The binder covers a surface of the poly-beta-hydroxybutyrate-responsive repressor from Streptosporangiales where helices meet a pair of strands and the loop that joins them. Aromatic rings, arginines and acidic side chains all lie in this patch. The binder is a nanobody (VHH) of 114 residues. The structures are computed, and every verdict on binding comes from prediction, with nothing measured.

Target sequence: MYGSEARGLLHPFLLLLICERPGHGYELIDRLACLGVPDVEPGHAYRVLRNLERERLVVSTWVPSETGPARRRYELTREGLADLGSWMARLARLGEVLDACVTRWGKAAARAAARGSDASAPAPRPPEGRVPGGRRSSSAVT

Starting nanobody: QVQLVESGGGLVQAGGSLRLSCAASGSTSDIDSRGWYRQAPGKQRELVAAIHYDGNTLYADSVKGRFTLSRDNAKNTVYLQMNSLKPEDTAVYYCNVAQYDDYWGQGTQVTVSS

Residues are numbered sequentially along each chain, without an antibody numbering scheme. Each mutant carries one swap in the nanobody and is compared with the current lead, which at first is the starting design.

## Mutant 1: Y100W

The binder's Y100, in CDR3, lies against the target's helical residues Y26 and D30 and hydrogen-bonds to that aspartate. With tryptophan in its place, the modelled interaction gets much weaker, and the swap is dropped. The mutant has no reliable pose from which to read contacts. Tryptophan is bulkier and lacks the hydroxyl, so it probably cannot reach the aspartate in the same way.

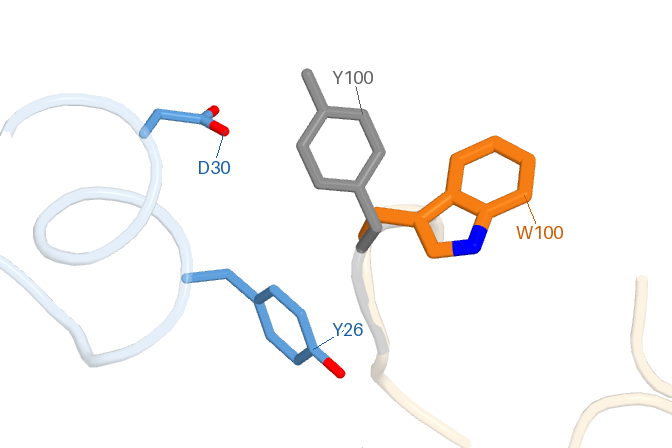
Y100W is laid onto the lead's pose near the target's Y26 and D30, with the old side chain gray, the new one orange and target residues blue. In every panel, a dashed line is a polar contact in that particular model; the discussion ignores those that don't recur across predictions.

## Mutant 2: D32E

In CDR1, D32 touches the target's Y26 and Y46, hydrogen-bonds to Y46 and forms a salt bridge with R71. Lengthening it to glutamate leaves the modelled interaction about as strong as before, so the lead keeps its aspartate.

The glutamate retains the salt bridge and the packing on Y46, but its hydrogen bonds go to the backbone of the target's G25 and Y26. The binder's Y53 also gains a hydrogen bond to the target's Y74. The site seems to accept a longer side chain that is still acidic.

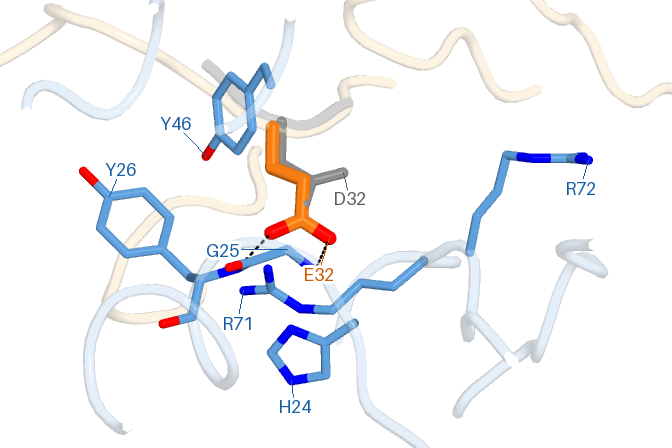
D32E is shown with the target's G25, Y26, Y46 and R71.

## Mutant 3: Y53R

The ring of Y53, in CDR2, rests on the target's Y46. Arginine here is computed to be strongly unfavorable and is not kept. No dependable pose emerges, but a flexible, charged chain is plausibly a poor substitute for a broad aromatic face against the helix.

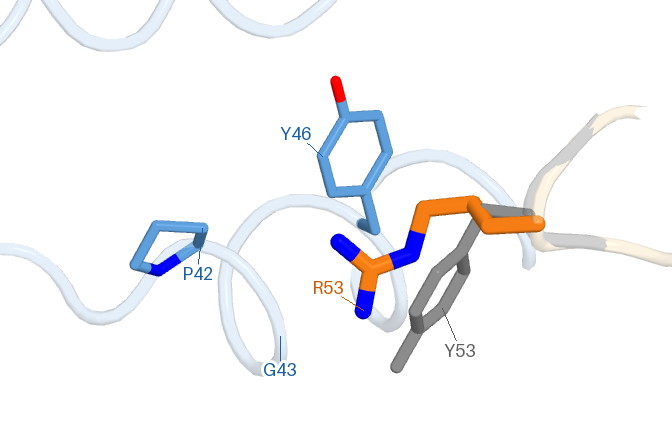
Y53R is overlaid on the lead's pose beside the target's P42, G43 and Y46.

## Mutant 4: Y100F

This swap removes only the hydroxyl from the CDR3 tyrosine that contacts the target's Y26 and D30. The modelled interaction weakens sharply, and tyrosine stays. Although the mutant cannot be placed with confidence, phenylalanine is an informative comparison because it keeps the ring and adds no bulk. Together with Y100W, it suggests that the hydrogen bond to the target's D30 matters.

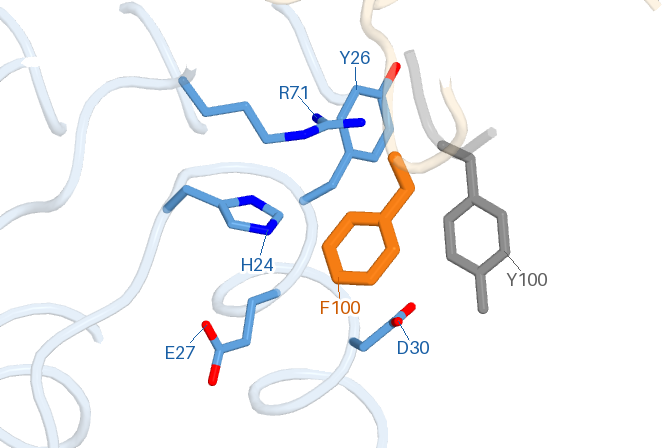
Y100F is laid onto the lead's pose among the target's Y26, D30 and R71.

## Mutant 5: Q99E

Q99, in CDR3, leans on the target's Y26 and makes a backbone hydrogen bond to R71. The swap to glutamate is computed to be unfavorable, and the lead is unchanged. The pose is too uncertain to show why. Glutamate keeps the bulk of glutamine and adds a charge, which may be unwelcome in a region where the binder's D32 and D102 already pair with R71.

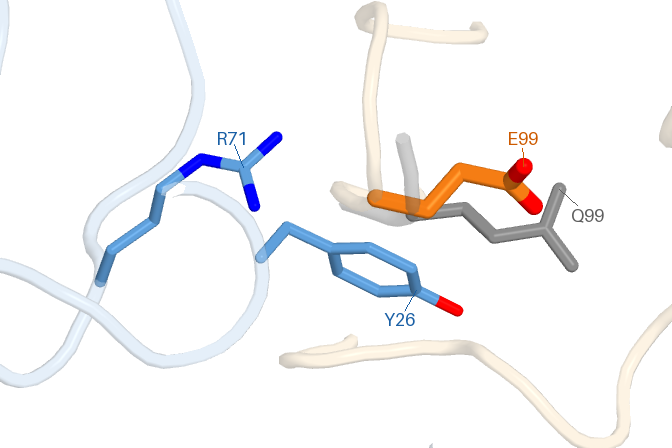
Q99E is superimposed on the lead's pose next to the target's Y26 and R71.

## Mutant 6: N56Y

N56, in CDR2, hydrogen-bonds to W62 and R72 on the target's strands and also packs against R72. Tyrosine makes the modelled interaction far weaker and is discarded. There is no trustworthy pose, though a large ring is unlikely to reproduce the close polar contacts of a short amide.

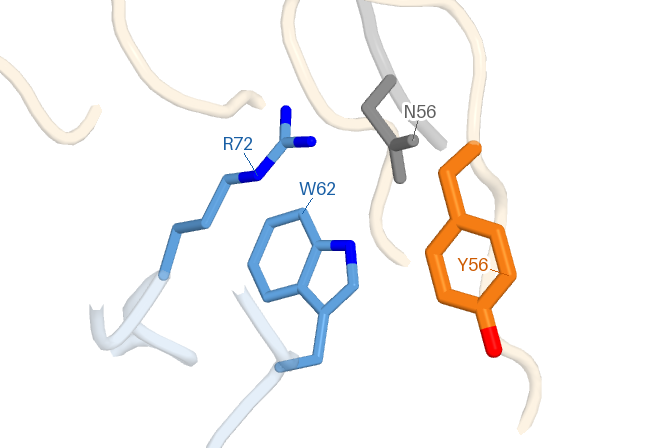
N56Y is shown with the target's W62 and R72.

## Mutant 7: Y53D

Here the CDR2 tyrosine that rests on the target's Y46 becomes a short acid. The change is computed to be highly unfavorable, so it is left behind, and the mutant's placement is unresolved. Since both a positive and a negative replacement fare badly, loss of the aromatic surface is a likelier cause than the sign of the charge.

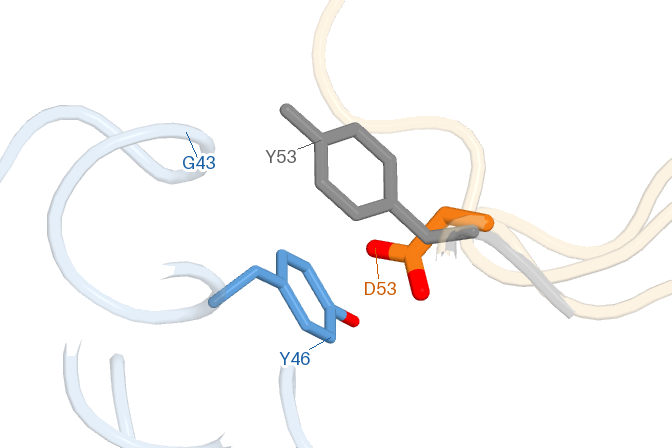
Y53D is overlaid on the lead's pose near the target's G43 and Y46.

## Mutant 8: N56F

Phenylalanine replaces the asparagine that hydrogen-bonds to the target's W62 and R72. The modelled interaction gets much weaker, and N56 remains. No clear pose is found. Phenylalanine has no side-chain donor or acceptor, and the hydroxyl in N56Y does not help, which points to a need for a compact polar group.

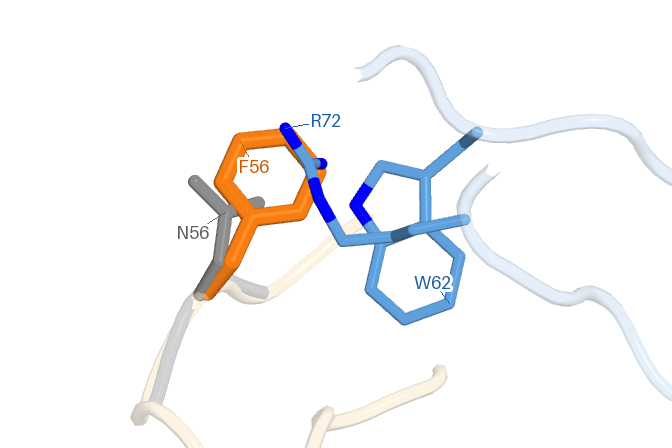
N56F is laid onto the lead's pose beside the target's W62 and R72.

## Mutant 9: L58R

L58, in CDR2, packs against the indole of the target's W62. Putting arginine there is computed to be very unfavorable, and the lead keeps leucine. The model settles on no convincing arrangement. Arginine can stack on tryptophan, but here it probably trades a snug hydrophobic contact for a charge that is costly to bury.

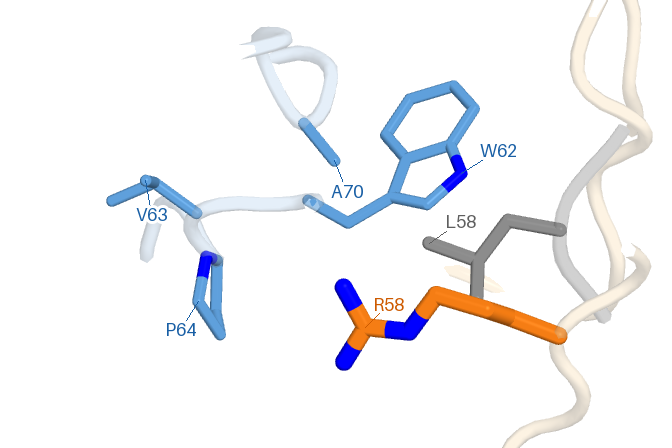
L58R is shown with the target's W62, V63, P64 and A70.

## Mutant 10: I51D

I51, also in CDR2, only grazes the target's W62. With aspartate, the modelled interaction becomes far weaker, and the swap is set aside. The mutant has no reliable pose, and so slight a contact does not explain the loss. This isoleucine usually faces the core of a nanobody, so a charge may disturb the support for CDR2.

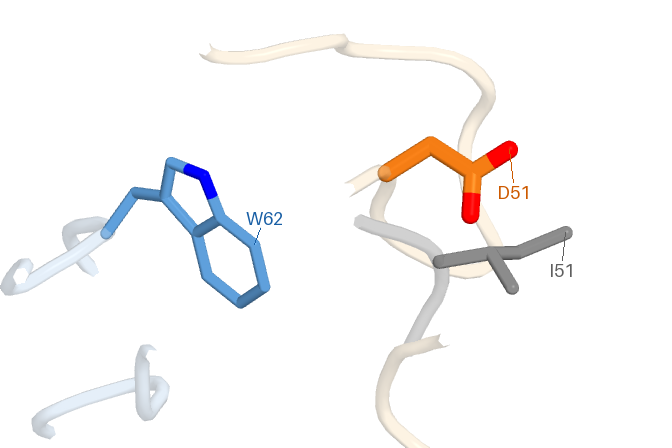
I51D is shown with the target's W62.

## Mutant 11: H52E

The CDR2 histidine H52 lies against the target's W62 and R72. Glutamate weakens the modelled interaction and is not adopted. Its contacts cannot be read with confidence. An acid could in principle pair with R72, but any such gain apparently fails to make up for losing the flat imidazole ring.

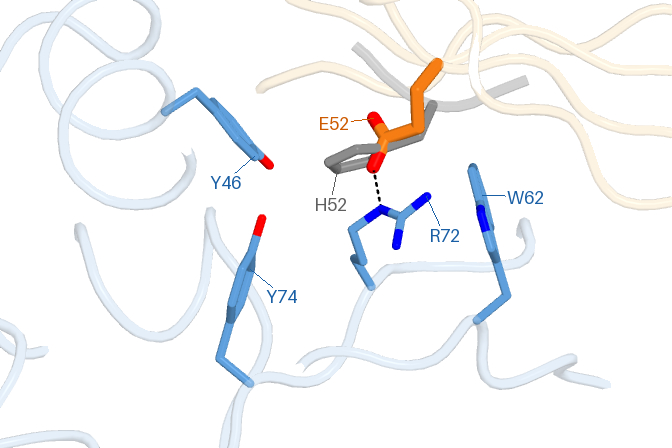
H52E is shown among the target's Y46, W62, R72 and Y74.

## Mutant 12: D32Q

This swap puts a neutral amide in place of the CDR1 aspartate that contacts the target's Y26 and Y46 and pairs with R71. It is computed to be strongly unfavorable, so D32 stays. The pose is uncertain, but the comparison with D32E is useful. Glutamine and glutamate are nearly the same shape, so the missing negative charge is the likely cause.

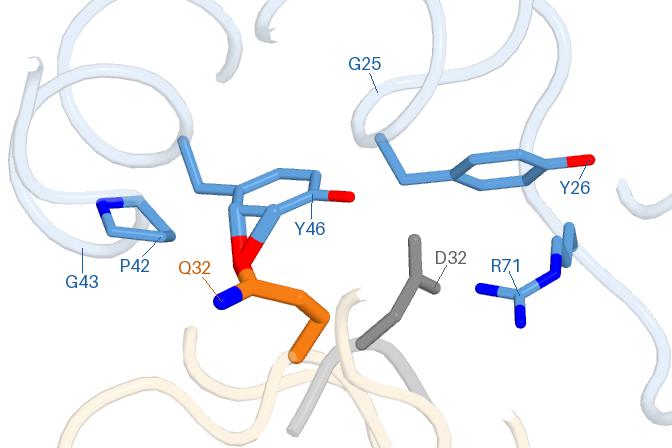
D32Q is shown with the target's Y26, Y46 and R71.

## Mutant 13: A50Y

At the base of CDR2, the methyl group of A50 touches the target's W62. The modelled interaction is much weaker with tyrosine, and alanine is retained. No credible pose results. The binder's S33, H52 and L58 also surround that indole, probably leaving no room for another ring.

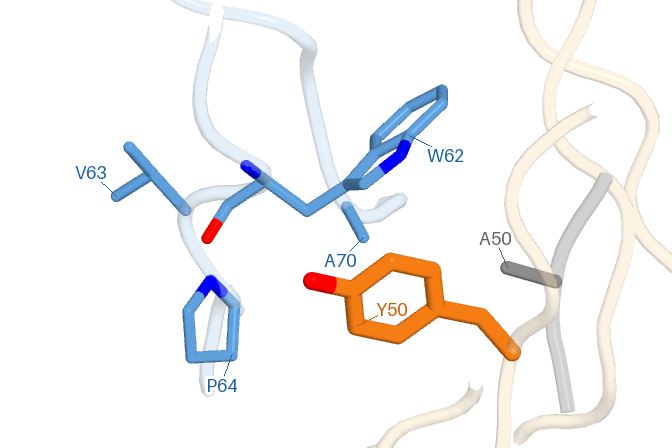
A50Y is shown with the target's W62, V63, P64 and A70.

## Mutant 14: Q99G

Glycine removes the CDR3 side chain that leans on the target's Y26, at a position whose backbone hydrogen-bonds to R71. The modelled interaction gets much stronger, and this mutant becomes the current lead.

G99 itself only brushes the target's Y26, Y46 and R71, but the nanobody shifts its pose. The binder's D30 gives up a backbone hydrogen bond to Y26 and packs on Y46. Its D32 loses contact with Y26 and trades its hydrogen bond to Y46 for one to the target's Y74. Its H52 gains a hydrogen bond to the target's E53.

The benefit therefore seems indirect. Less bulk, or a more flexible backbone, may let the loops settle into a better fit, and glutamate at this position offers neither.

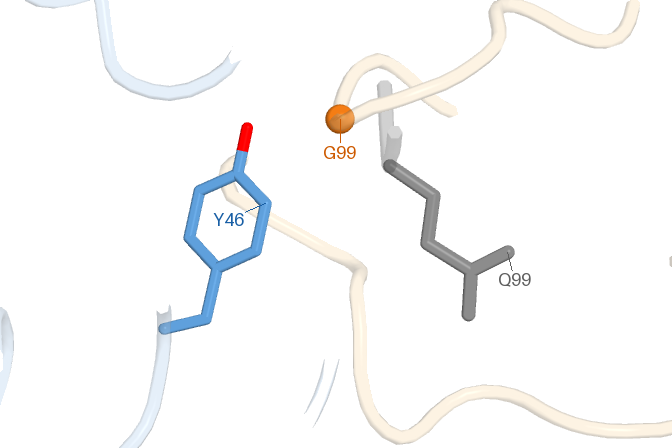
Q99G is shown near the target's Y46, with the previous binder laid onto the new pose.

## Mutant 15: S33W

In the current lead, which now carries G99, the CDR1 serine S33 sits against the target's W62. Tryptophan is computed to be highly unfavorable and is not carried forward. The mutant lacks a dependable pose. As with A50Y, a large ring probably crowds a spot that suits a small side chain.

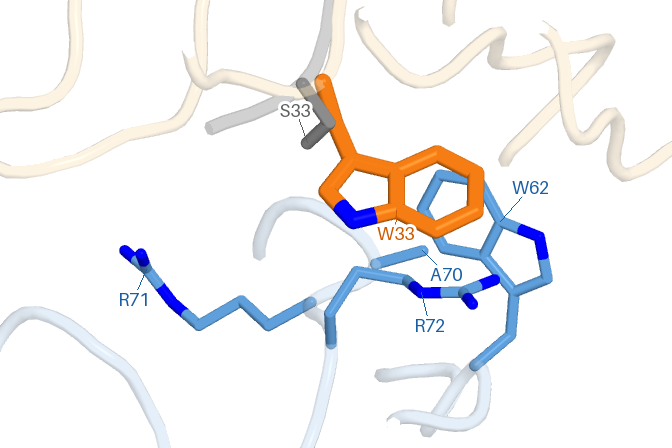
S33W is overlaid on the lead's pose near the target's W62, A70, R71 and R72.

## Mutant 16: D32T

In the shifted pose, D32 packs on the target's Y46 and hydrogen-bonds to Y74. Threonine makes the modelled interaction far weaker, and the lead keeps aspartate.

T32 still touches Y46 but loses the bond to Y74, and the binder's W104 leaves the target's P69. New contacts do not compensate: the binder's Y53 hydrogen-bonds to Y74, its D54 forms a salt bridge with R72, and its G99 backbone bonds to R71. Across the swaps at position 32, only the acid is tolerated, suggesting that a carboxylate suits this site near the target's arginines.

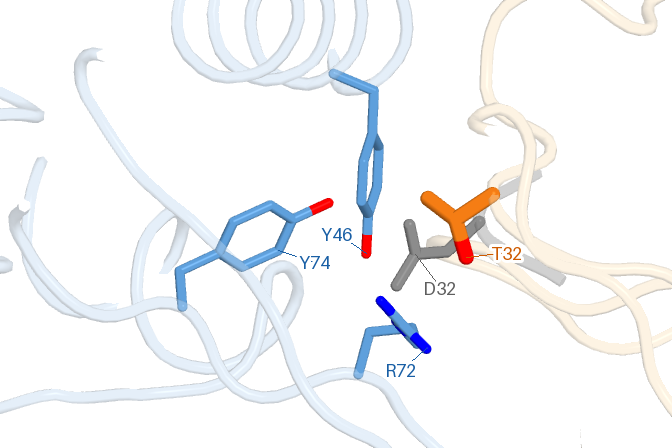
D32T is shown with the target's Y46, R72 and Y74.

## Mutant 17: Y53W

In the current lead, the binder's Y53 packs on the target's R50 and hydrogen-bonds to the target's E53. The swap to tryptophan is computed to be favorable, and it joins Q99G in the lead.

W53 keeps both contacts, so the contacts alone do not explain the gain. The indole may offer the arginine a broader face while still donating a hydrogen bond. This agrees with the preference for an aromatic residue suggested by Y53R and Y53D, although those are tested before the pose shifts.

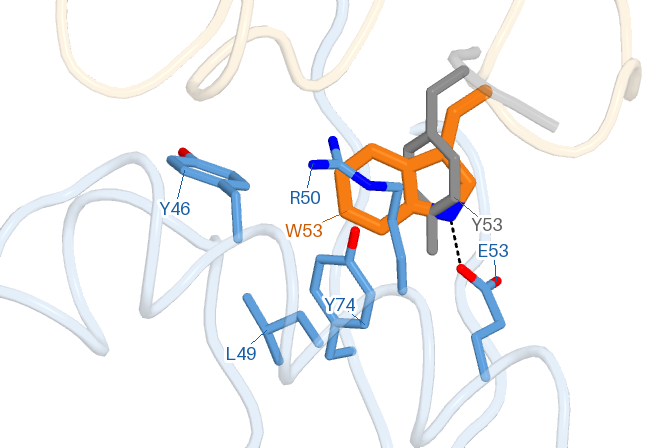
Y53W is shown with the target's Y46, R50, E53 and Y74.

## The resulting design

The best design overall is Q99G+Y53W. Its modelled interaction is much stronger than that of the starting nanobody, and its predicted interface is moderately confident.

Final nanobody: QVQLVESGGGLVQAGGSLRLSCAASGSTSDIDSRGWYRQAPGKQRELVAAIHWDGNTLYADSVKGRFTLSRDNAKNTVYLQMNSLKPEDTAVYYCNVAGYDDYWGQGTQVTVSS

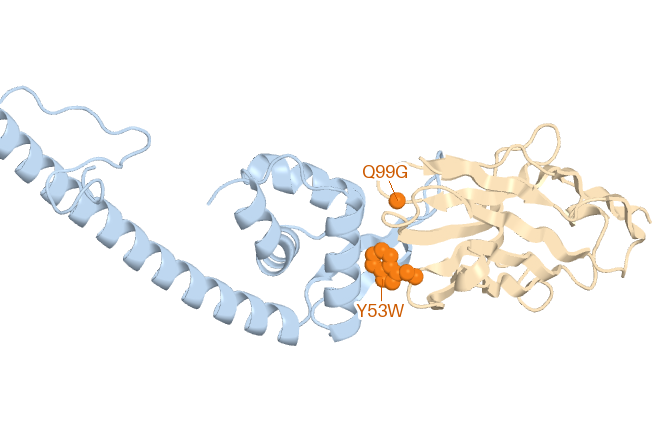
The whole final complex is shown with the target pale blue, the binder pale orange and the Q99G+Y53W positions marked as orange spheres.

## What this target wants from a binder

Along the target's helices, the predictions favor tyrosine at binder position 100, where it packs on Y26, I29 and P42 and hydrogen-bonds to the target's D30. They favor glycine beside it at 99 and an acid at 32, where aspartate meets Y46, R72 and Y74. Position 53 does best with tryptophan, an aromatic hydrogen-bond donor facing the target's R50 and E53.

On the strands, the target's W62 is the center of a close-fitting patch. The predictions favor small binder residues at 33 and 50, hydrophobic leucine at 58, histidine at 52 and the compact amide of asparagine at 56, with isoleucine kept at 51.

The binder's Y37, N96, A98, D102 and W104 cover the target's loop around P69, and D102 pairs with R71. These positions are untested, as is the binder's D54, which sits close to the like-charged E53 of the target.

The predictions argue against large rings at binder positions 33, 50 and 56, and against the charged replacements tried at 51, 52, 53, 58 and 99. They also disfavor neutralizing position 32 or giving up the tyrosine hydroxyl at 100.